# Substitution series of a nanobody against a TetR family regulator

The target was a bacterial transcriptional regulator of the TetR family.

Target sequence: MMIRQMDQEHAKARRKPRSDSVRNRERLLEAATAVFRLGGAHTSLEAVAREAGVGIGTLYRHFPTREALFDAVYRHEVDLLADLARELSTDADPVAALKAWLQANVRLVATKKGMIEGLQLAVVGSSELKAYSYERMVEAIGLLLDRAASAGTIRDDVSPDELLRTLLGIFYSHGPADWQPTALRMVDVFVDGLRKR

Starting nanobody sequence, numbered sequentially: QVQLVESGGGLVQPGGSLRLSCAASGFTFRFRDMTWVRQAPGKGPEWIATISYDGSTEYDDSTKGRFTISRDNAKNTLYLQMTSLKPEDTALYYCAKVVPGLNLEFLLRSDYRGPGTQVTVSS

A model of the two together, with the target as the first chain:
Amino acid sequence: MMIRQMDQEHAKARRKPRSDSVRNRERLLEAATAVFRLGGAHTSLEAVAREAGVGIGTLYRHFPTREALFDAVYRHEVDLLADLARELSTDADPVAALKAWLQANVRLVATKKGMIEGLQLAVVGSSELKAYSYERMVEAIGLLLDRAASAGTIRDDVSPDELLRTLLGIFYSHGPADWQPTALRMVDVFVDGLRKR
Amino acid sequence: QVQLVESGGGLVQPGGSLRLSCAASGFTFRFRDMTWVRQAPGKGPEWIATISYDGSTEYDDSTKGRFTISRDNAKNTLYLQMTSLKPEDTALYYCAKVVPGLNLEFLLRSDYRGPGTQVTVSS
């Protein structure tokens, strides 16, 4: 059963078992994020199941392949960043909101790097996943960038696509070790460069 | 979530003109580069034109000079003005959001395009 299931099956019955399965899947996604974001020698499917407090068989039932787990965790992280952009869009300081959101991408990048390594993935991300991510990132950036530009606090000649490409360059242009402090500092420098004088 | 709806297609004689419209909703239209793609029966998808968020345009050579892409960000609408229509322009015409690196075959089976509007050029 391709899990469209968060479905619906629902229909039937709202009796009960469905709610256990939904809770297990949510626990697994949270556990996977925690395990892979930190990285290191103990990043494995067994570590995820242990962190979630479920058996490894339960993990495989929800995520039959490593690629399925990667896809689900990545979509989850992208959705969290989209939600964060909406929350930050009401901040009194639009430039600070934009910077905070851009720096929050460190979490997604750390989780992605940890999954590639810990799951030993040779090919990463389907075209569908890349399109899913692009759509949500451009919308999030557009929301925050447009607000800051409309307030007259930053320049208005940088597109959401250009900003996304710059962000990717900042996060992926460094060596594997100790990349996070440098990336966060480069985001800070970049956002300061967007300010109108 | 995403909604693109094309209109303005129909039957037209060779040499005629049509203006296609694409109404956008469910996303911030002005942030996105937009494109027109067509597919004739038995043929692969064909890129027509793209308009960037800032209004700059690019055209496939086969339709350059006859077709004009434009956008109205206040109305969330993309347009394709077609003139000097030929029988070989007969196709289903789709508007779509541009997603970098995505091939046309994937785009046509995705939710990033509308259902299309038929243009038929025939005597």
């Amino acid at each position: 059963m391709m899990i469209r299931q968060m479905d619906q099956e629902h229909a039937k019955a709202r009796r009960k078992p469905r709610s256990d399965s939904v809770r297990n899947r949510e626990r697994l996604l949270e556990a996977a994020t925690a395990v892979f974001r930190l990285g290191g020698a103990h990043t494995s499917l067994e570590a995820v199941a242990r962190e979630a407090g479920v058996g490894i068989g339960t993990l495989y039932r929800h995520f039959p392949t490593r690629e399925a787990l990667f896809d689900a965790v990545y979509r989850h992280e992208v959705d969290l960043l989209a939600d964060l952009a909406r929350e930050l869009s009401t901040d009194a300081d639009p430039v600070a909101a934009l910077k905070a959101w851009l720096q929050a991408n460190v979490r997604l990048v750390a989780t992605k790097k940890g999954m590639i390594e810990g799951l030993q993935l040779a090919v990463v991300g389907s075209s569908e996943l890349k399109a899913y991510s692009y759509e949500r990132m451009v919308e999030a950036i557009g929301l925050l960038l447009d607000r800051a530009a409309s307030a007259g606090t930053i320049r208005d000649d940088v597109s959401p696509d250009e900003l996304l490409r710059t962000l990717l360059g900042i996060f992926y242009s460094h060596g594997p070790a100790d990349w996070q402090p440098t990336a966060l500092r480069m985001v800070d420098v970049f956002v300061d460069g967007l300010r109108k004088r | 979530q995403v909604q693109l709806v094309e209109s303005g297609g129909g039957l037209v004689q060779p040499g005629g003109s049509l203006r296609l419209s694409c109404a956008a909703s469910g996303f911030t239209f002005r942030f996105r580069d937009m494109t027109w793609v067509r597919q004739a029966p038995g043929k692969g998808p064909e890129w027509i034109a793209t308009i960037s968020y800032d209004g700059s345009t690019e055209y496939d050579d086969s339709t350059k000079g006859r077709f004009t892409i434009s956008r109205d960000n206040a109305k969330n609408t993309l347009y394709l003005q077609m003139t000097s229509l030929k029988p070989e322009d007969t196709a289903l015409y789709y508007c779509a959001k541009v997603v970098p690196g995505l091939n046309l075959e994937f785009l046509l089976r995705s939710d990033y395009r509308g259902p299309g509007t038929q243009v038929t050029v025939s005597s």

All structures and effects on binding were predicted by computation, and none was measured experimentally.

(1) The first mutant carried T28E+Y53Q. In the starting nanobody, the initial incumbent, Thr28 of CDR1 hydrogen-bonded to target Glu139, partly through the backbone, and Tyr53 of CDR2 rested against target Ser159. As a result of the pair, much of the predicted affinity was lost. The mutant could not be placed reliably on the target. Repulsion between the new glutamate and target Glu139 may have contributed, but neither substitution was tested alone.

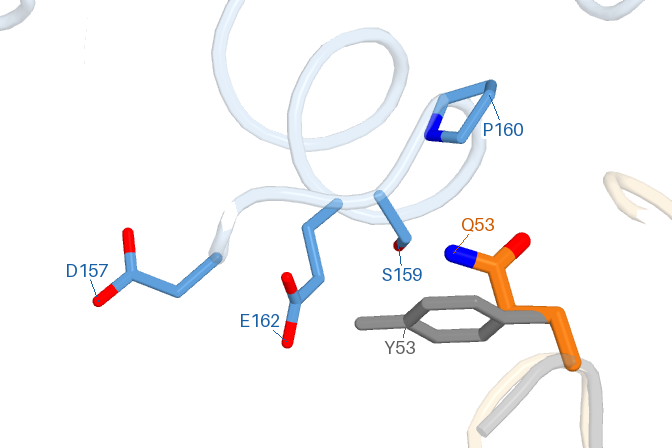
Y53Q, overlaid on the earlier design's pose, near target Asp157, Ser159, Pro160 and Glu162, with the old side chain gray, the new one orange and target residues blue. In every panel, a dashed line is a polar contact in that particular model; the text goes by what most predictions agree on, which may be fewer bonds.

(2) Y53R replaced the CDR2 ring that lay against Ser159, in a target loop, with a flexible cationic side chain. In the prediction, this seemed to hurt binding. No dependable pose emerged. Although that part of the target is acidic, a positive charge was apparently a poor substitute for an aromatic surface.

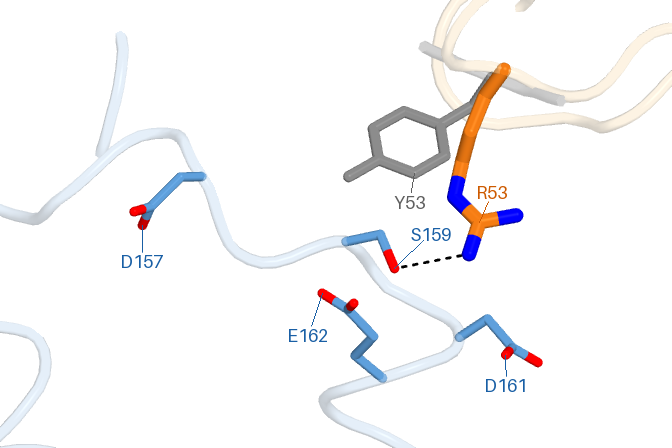
Y53R with target Asp157, Ser159, Asp161 and Glu162.

(3) Y53W exchanged the same tyrosine, beside target Ser159, for a larger aromatic residue. The predicted call was enhanced binding, and the mutant became the incumbent. Trp53 extended across target Asp157, Val158 and Ser159, suggesting that the broad indole covered the loop more fully than the phenol had.

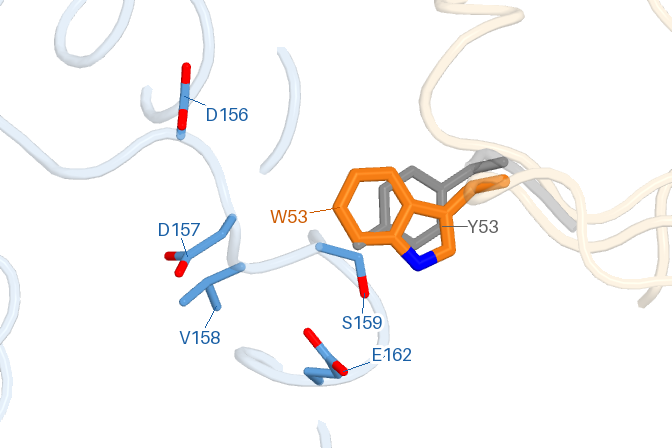
Y53W with target Asp156 to Ser159 and Glu162.

(4) F31G+V98I altered CDR1 and CDR3. Binder Phe31 had nestled among target Gly142, Leu145, Asp146 and Pro160, whereas binder Val98 only grazed target Tyr134. The mutant was expected to bind far less avidly than the incumbent. Its position on the target was uncertain. Removal of the well-seated phenyl ring was the likelier cause, although the substitutions were not separated.

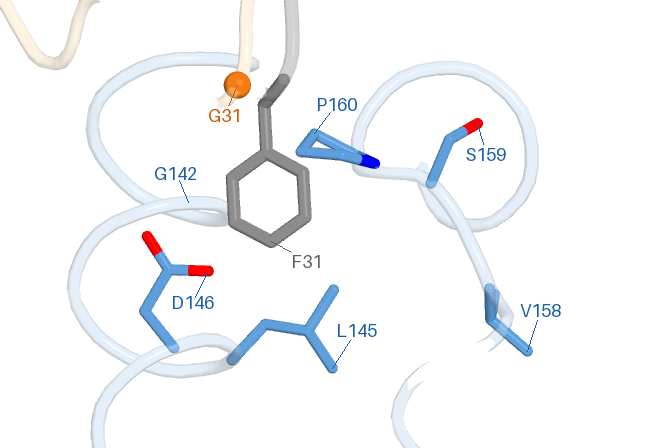
F31G with target Gly142, Leu145, Asp146 and Pro160.

(5) Y112K replaced a CDR3 tyrosine that lay against target Ala131 and Glu135 and hydrogen-bonded to the Ala131 backbone. Computed affinity fell as a result. Lys112 formed a salt bridge with target Glu135; elsewhere, binder Phe106 reached target Ala131 and binder Arg32 lost touch with target Val138. The charge pair probably did not repay the loss of ring packing against the helix.

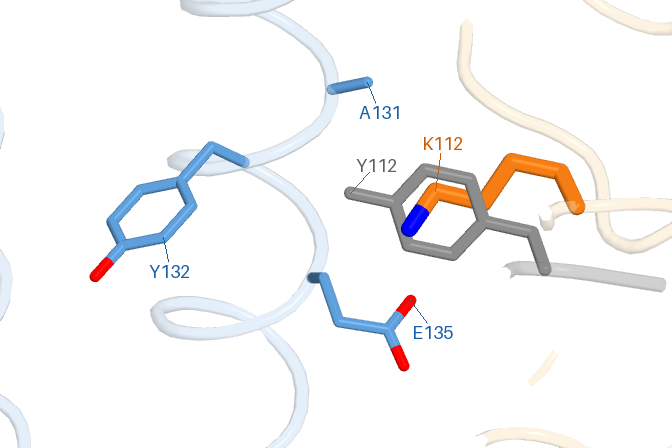
Y112K with target Ala131, Tyr132 and Glu135.

(6) T28H+R32V changed two CDR1 residues: Thr28, hydrogen-bonded to target Glu139, and Arg32, which formed a salt bridge with target Glu135 and leaned on Val138. The combination appeared to harm modelled binding severely. No credible complex was obtained. Valine has neither the reach nor the charge of arginine, which offered an explanation, but the histidine could also have contributed.

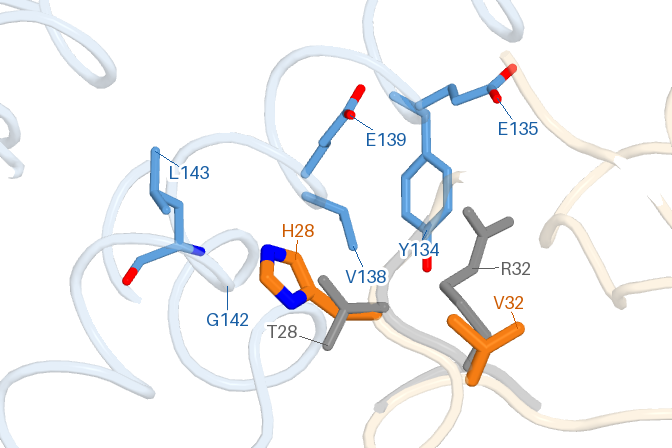
T28H+R32V with target Glu135, Val138, Glu139 and Gly142.

(7) F31I+P100A replaced binder Phe31, seated between the target helix bearing Gly142, Leu145 and Asp146 and target Pro160, together with Pro100 of CDR3, which touched target Tyr134. The prediction was sharply reduced binding. The pose remained unresolved. Both substitutions removed a ring from the interface, and this mutant alone could not apportion the loss.

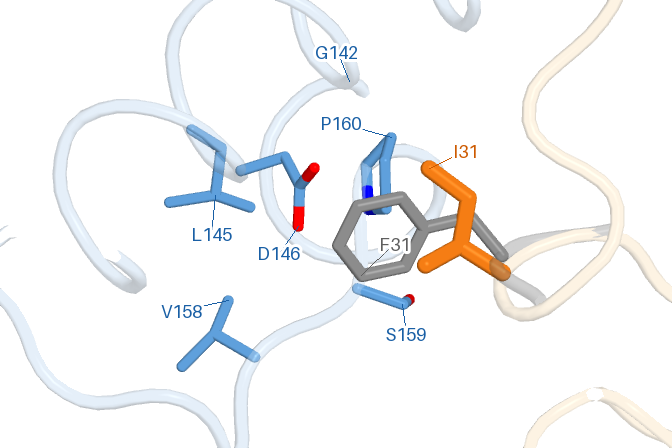
F31I, overlaid on the earlier design's pose, with target Gly142, Leu145, Asp146 and Pro160.

(8) Y112F removed the hydroxyl from binder Tyr112, the residue that contacted target Ala131 and Glu135 and hydrogen-bonded to the Ala131 backbone. The mutant was expected to bind about as avidly as the incumbent, which was retained. Phe112 kept the packing without the hydrogen bond, while target Ala131 gained contact with binder Phe106 and lost it with binder Val99. Set beside Y112K, this suggested that the ring mattered more than the hydroxyl.

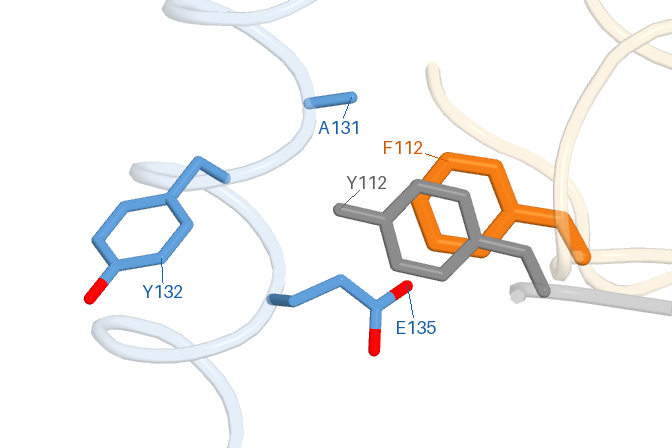
Y112F with target Ala131, Tyr132 and Glu135.

(9) F31I alone exchanged the ring lying against target Gly142, Leu145, Asp146 and Pro160 for a branched aliphatic group. A large loss of predicted affinity resulted. No trustworthy pose was found. The substitution was thus damaging even without P100A, implying that the site called for the size or flatness of phenylalanine as well as its hydrophobicity.

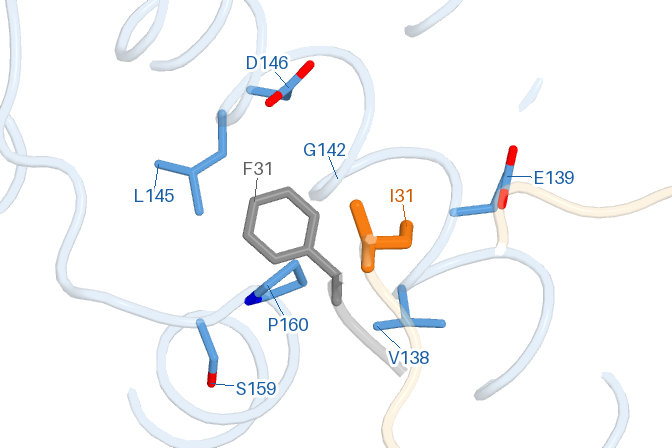
F31I with target Val138, Gly142, Leu145, Asp146 and Pro160.

(10) G101F added a large side chain at a CDR3 position that had made no persistent contact with the target. It seemed to help predicted binding and was carried forward with Y53W. Phe101 lay against target Lys130 and Tyr134 and made a backbone hydrogen bond to Ser127, while binder Val99 lost contact with Tyr134. The ring probably buried additional helix surface that glycine could not reach.

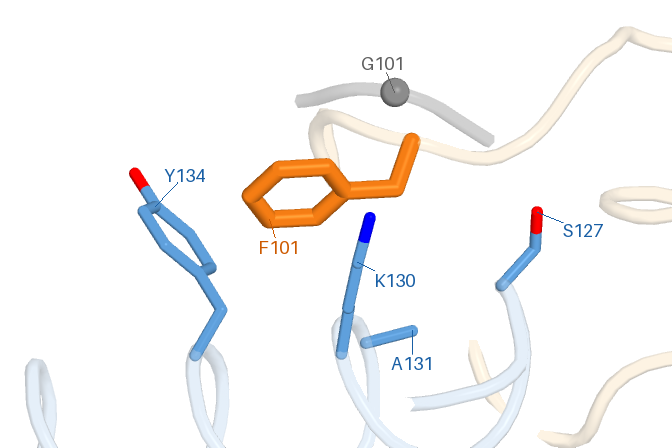
G101F with target Ser127, Lys130, Ala131 and Tyr134.

(11) F31I was examined again in the new incumbent, where Phe31 still touched target Gly142, Leu145, Asp146 and Pro160. The computed verdict was greatly reduced binding. Once more the nanobody had no well-defined placement, so the added CDR3 packing apparently could not compensate for losing the CDR1 ring.

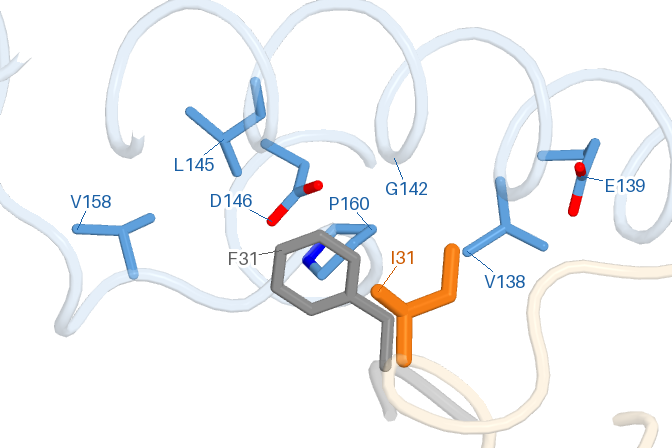
F31I with target Gly142, Leu145, Asp146, Val158 and Pro160.

(12) F31N put a small polar amide in place of the same ring, between the target helix around Gly142 and target Pro160. This nanobody was predicted to bind much less avidly than the incumbent. Asn31 hydrogen-bonded to target Asp146 and still touched Pro160, but no longer met Gly142 or Leu145; binder Lys97 also lost packing against target Glu135. A hydrogen bond seemed a poor exchange for filling the site.

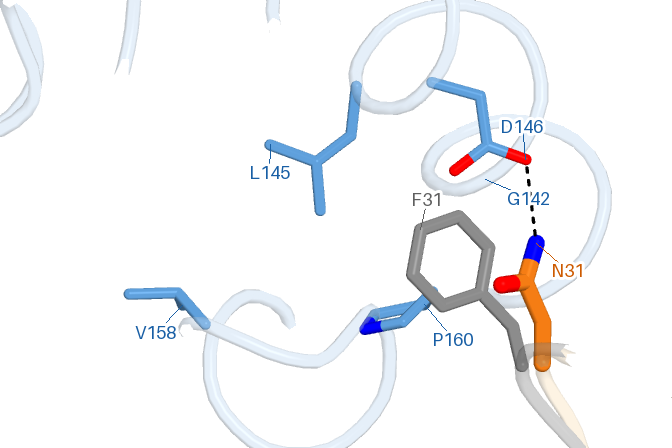
F31N with target Gly142, Leu145, Asp146, Val158 and Pro160.

(13) R32N shortened and neutralized the CDR1 side chain that paired with target Glu135 and lay along Val138. Modelled affinity dropped steeply as a result. No reliable contacts could be assigned. With no accompanying substitution, the result pointed to a need for the length of arginine, its charge, or both.

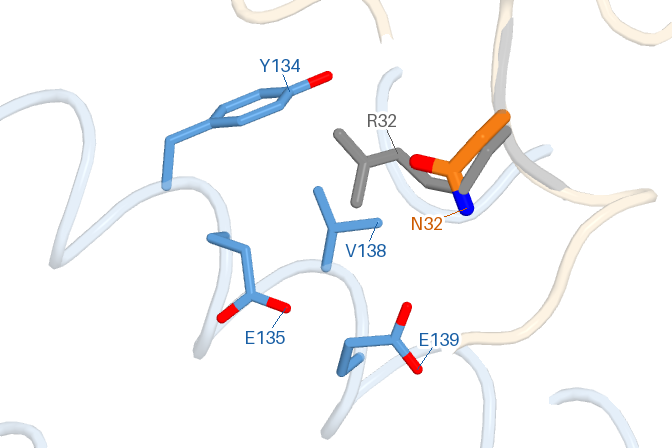
R32N with target Tyr134, Glu135, Val138 and Glu139.

(14) F27Y+Y112P changed Phe27 of CDR1, which only brushed target Glu139, and Tyr112 of CDR3, which rested on target Ala131 and Glu135. The pair appeared to hurt predicted binding badly. The binding mode was left undetermined. Proline removes the aromatic ring and constrains the backbone, so it may have distorted CDR3, although an effect of F27Y was not excluded.

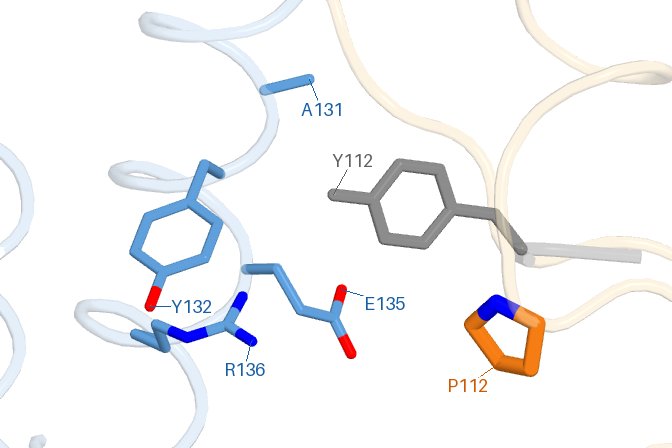
Y112P, overlaid on the earlier design's pose, with target Ala131, Tyr132, Glu135 and Arg136.

(15) R32Y+Y112I replaced two binder residues that met target Glu135: Arg32, which formed a salt bridge with it and touched target Val138, and Tyr112, which also touched target Ala131. The predicted call was far weaker binding. In a shifted pose, Tyr32 contacted target Tyr134, Val138 and Glu139, hydrogen-bonding to the last, while Ile112 made no lasting contact. Binder Phe31 traded target Leu145 for Val138 and Glu139, and binder Val99 regained target Tyr134, but binder Trp53 and Phe101 lost target Val158 and Lys130, respectively. The new contacts apparently did not make up for the missing salt bridge and displaced rings.

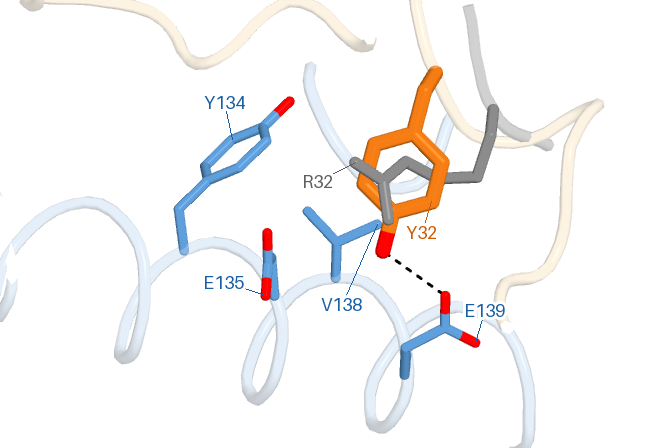
R32Y with target Tyr134, Glu135, Val138 and Glu139.

(16) T28I+F106E replaced Thr28 of CDR1, hydrogen-bonded to target Glu139, and Phe106 of CDR3, which lay against target Glu128. The mutant was expected to bind more avidly than the incumbent and took its place. Ile28 kept only the backbone hydrogen bond to Glu139 and gained packing against target Gly142, while Glu106 merely skimmed target Ser127. Nonpolar cover over the glycine may have helped, as may a polar residue at the interface edge, but neither substitution could be credited separately.

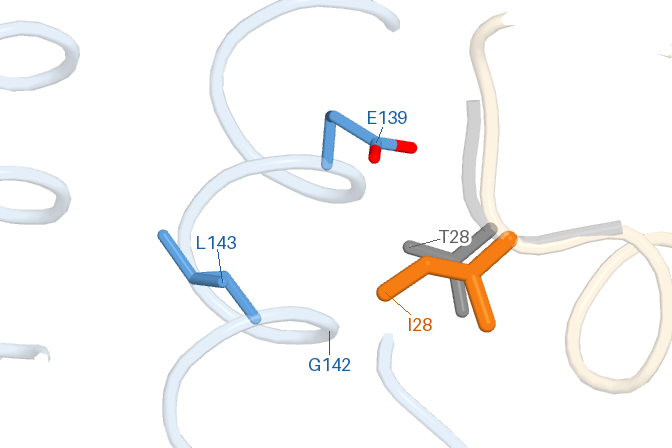
T28I with target Glu139, Gly142 and Leu143.

(17) D54G+P100E changed Asp54 of CDR2, which had no stable partner on the target, and Pro100 of CDR3, which rested on target Tyr134. As a result, predicted affinity was greatly diminished, and the incumbent was kept. Gly54 also lacked a stable partner, whereas Glu100 retained the Tyr134 contact and formed a salt bridge with target Arg165. Binder Ile28 gained target Asp146, and binder Leu102 lost target Ser127. These contacts did not explain so large a loss; greater flexibility in either loop was one possibility.

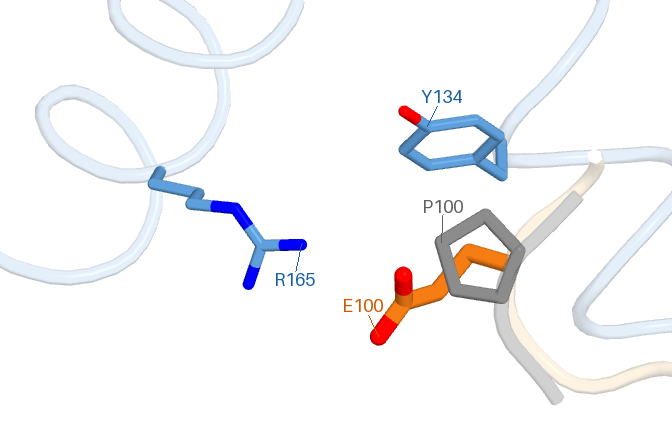
P100E with target Tyr134 and Arg165.

The best design overall was mutant 16, which carried T28I+Y53W+G101F+F106E. It was predicted to bind far better than the starting nanobody, and its interface was modelled with confidence.

Final sequence: QVQLVESGGGLVQPGGSLRLSCAASGFIFRFRDMTWVRQAPGKGPEWIATISWDGSTEYDDSTKGRFTISRDNAKNTLYLQMTSLKPEDTALYYCAKVVPFLNLEELLRSDYRGPGTQVTVSS

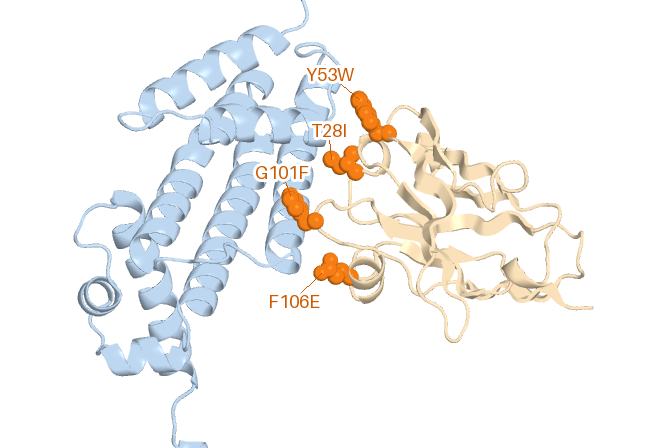
The final complex, with the target pale blue, the binder pale orange and the side chains that differ from the start shown as orange spheres.

The predictions favored a binder that combined aromatic packing with basic side chains facing the target's acidic helix residues. In CDR1, the clearest preferences were for Phe31, seated among target Gly142, Leu145, Asp146 and Pro160, and for the long, cationic Arg32 against target Glu135 and Val138. Binder Arg30 and Lys97 formed further salt bridges with target Asp146 and Glu135, respectively, but were never varied.

Around this core, the predictions favored large rings: tryptophan at binder position 53, across the target loop from Asp157 to Ser159, and phenylalanine at 101, which lay against target Lys130 in the final complex. Tyrosine and phenylalanine served about equally at 112. Binder Ile28 and Glu106 were supported only as a pair. Binder Val99, Pro100 and Leu102 completed the nonpolar surface over target Ser127, Ala131 and Tyr134, although Pro100 was only ever replaced alongside another residue.

The predictions disfavored smaller, nonaromatic residues at binder position 31, replacement of Arg32, and loss of the ring at 53 or 112. Mutants that gained a salt bridge or hydrogen bond while giving up a ring at 31, 100 or 112 all had weaker predicted binding.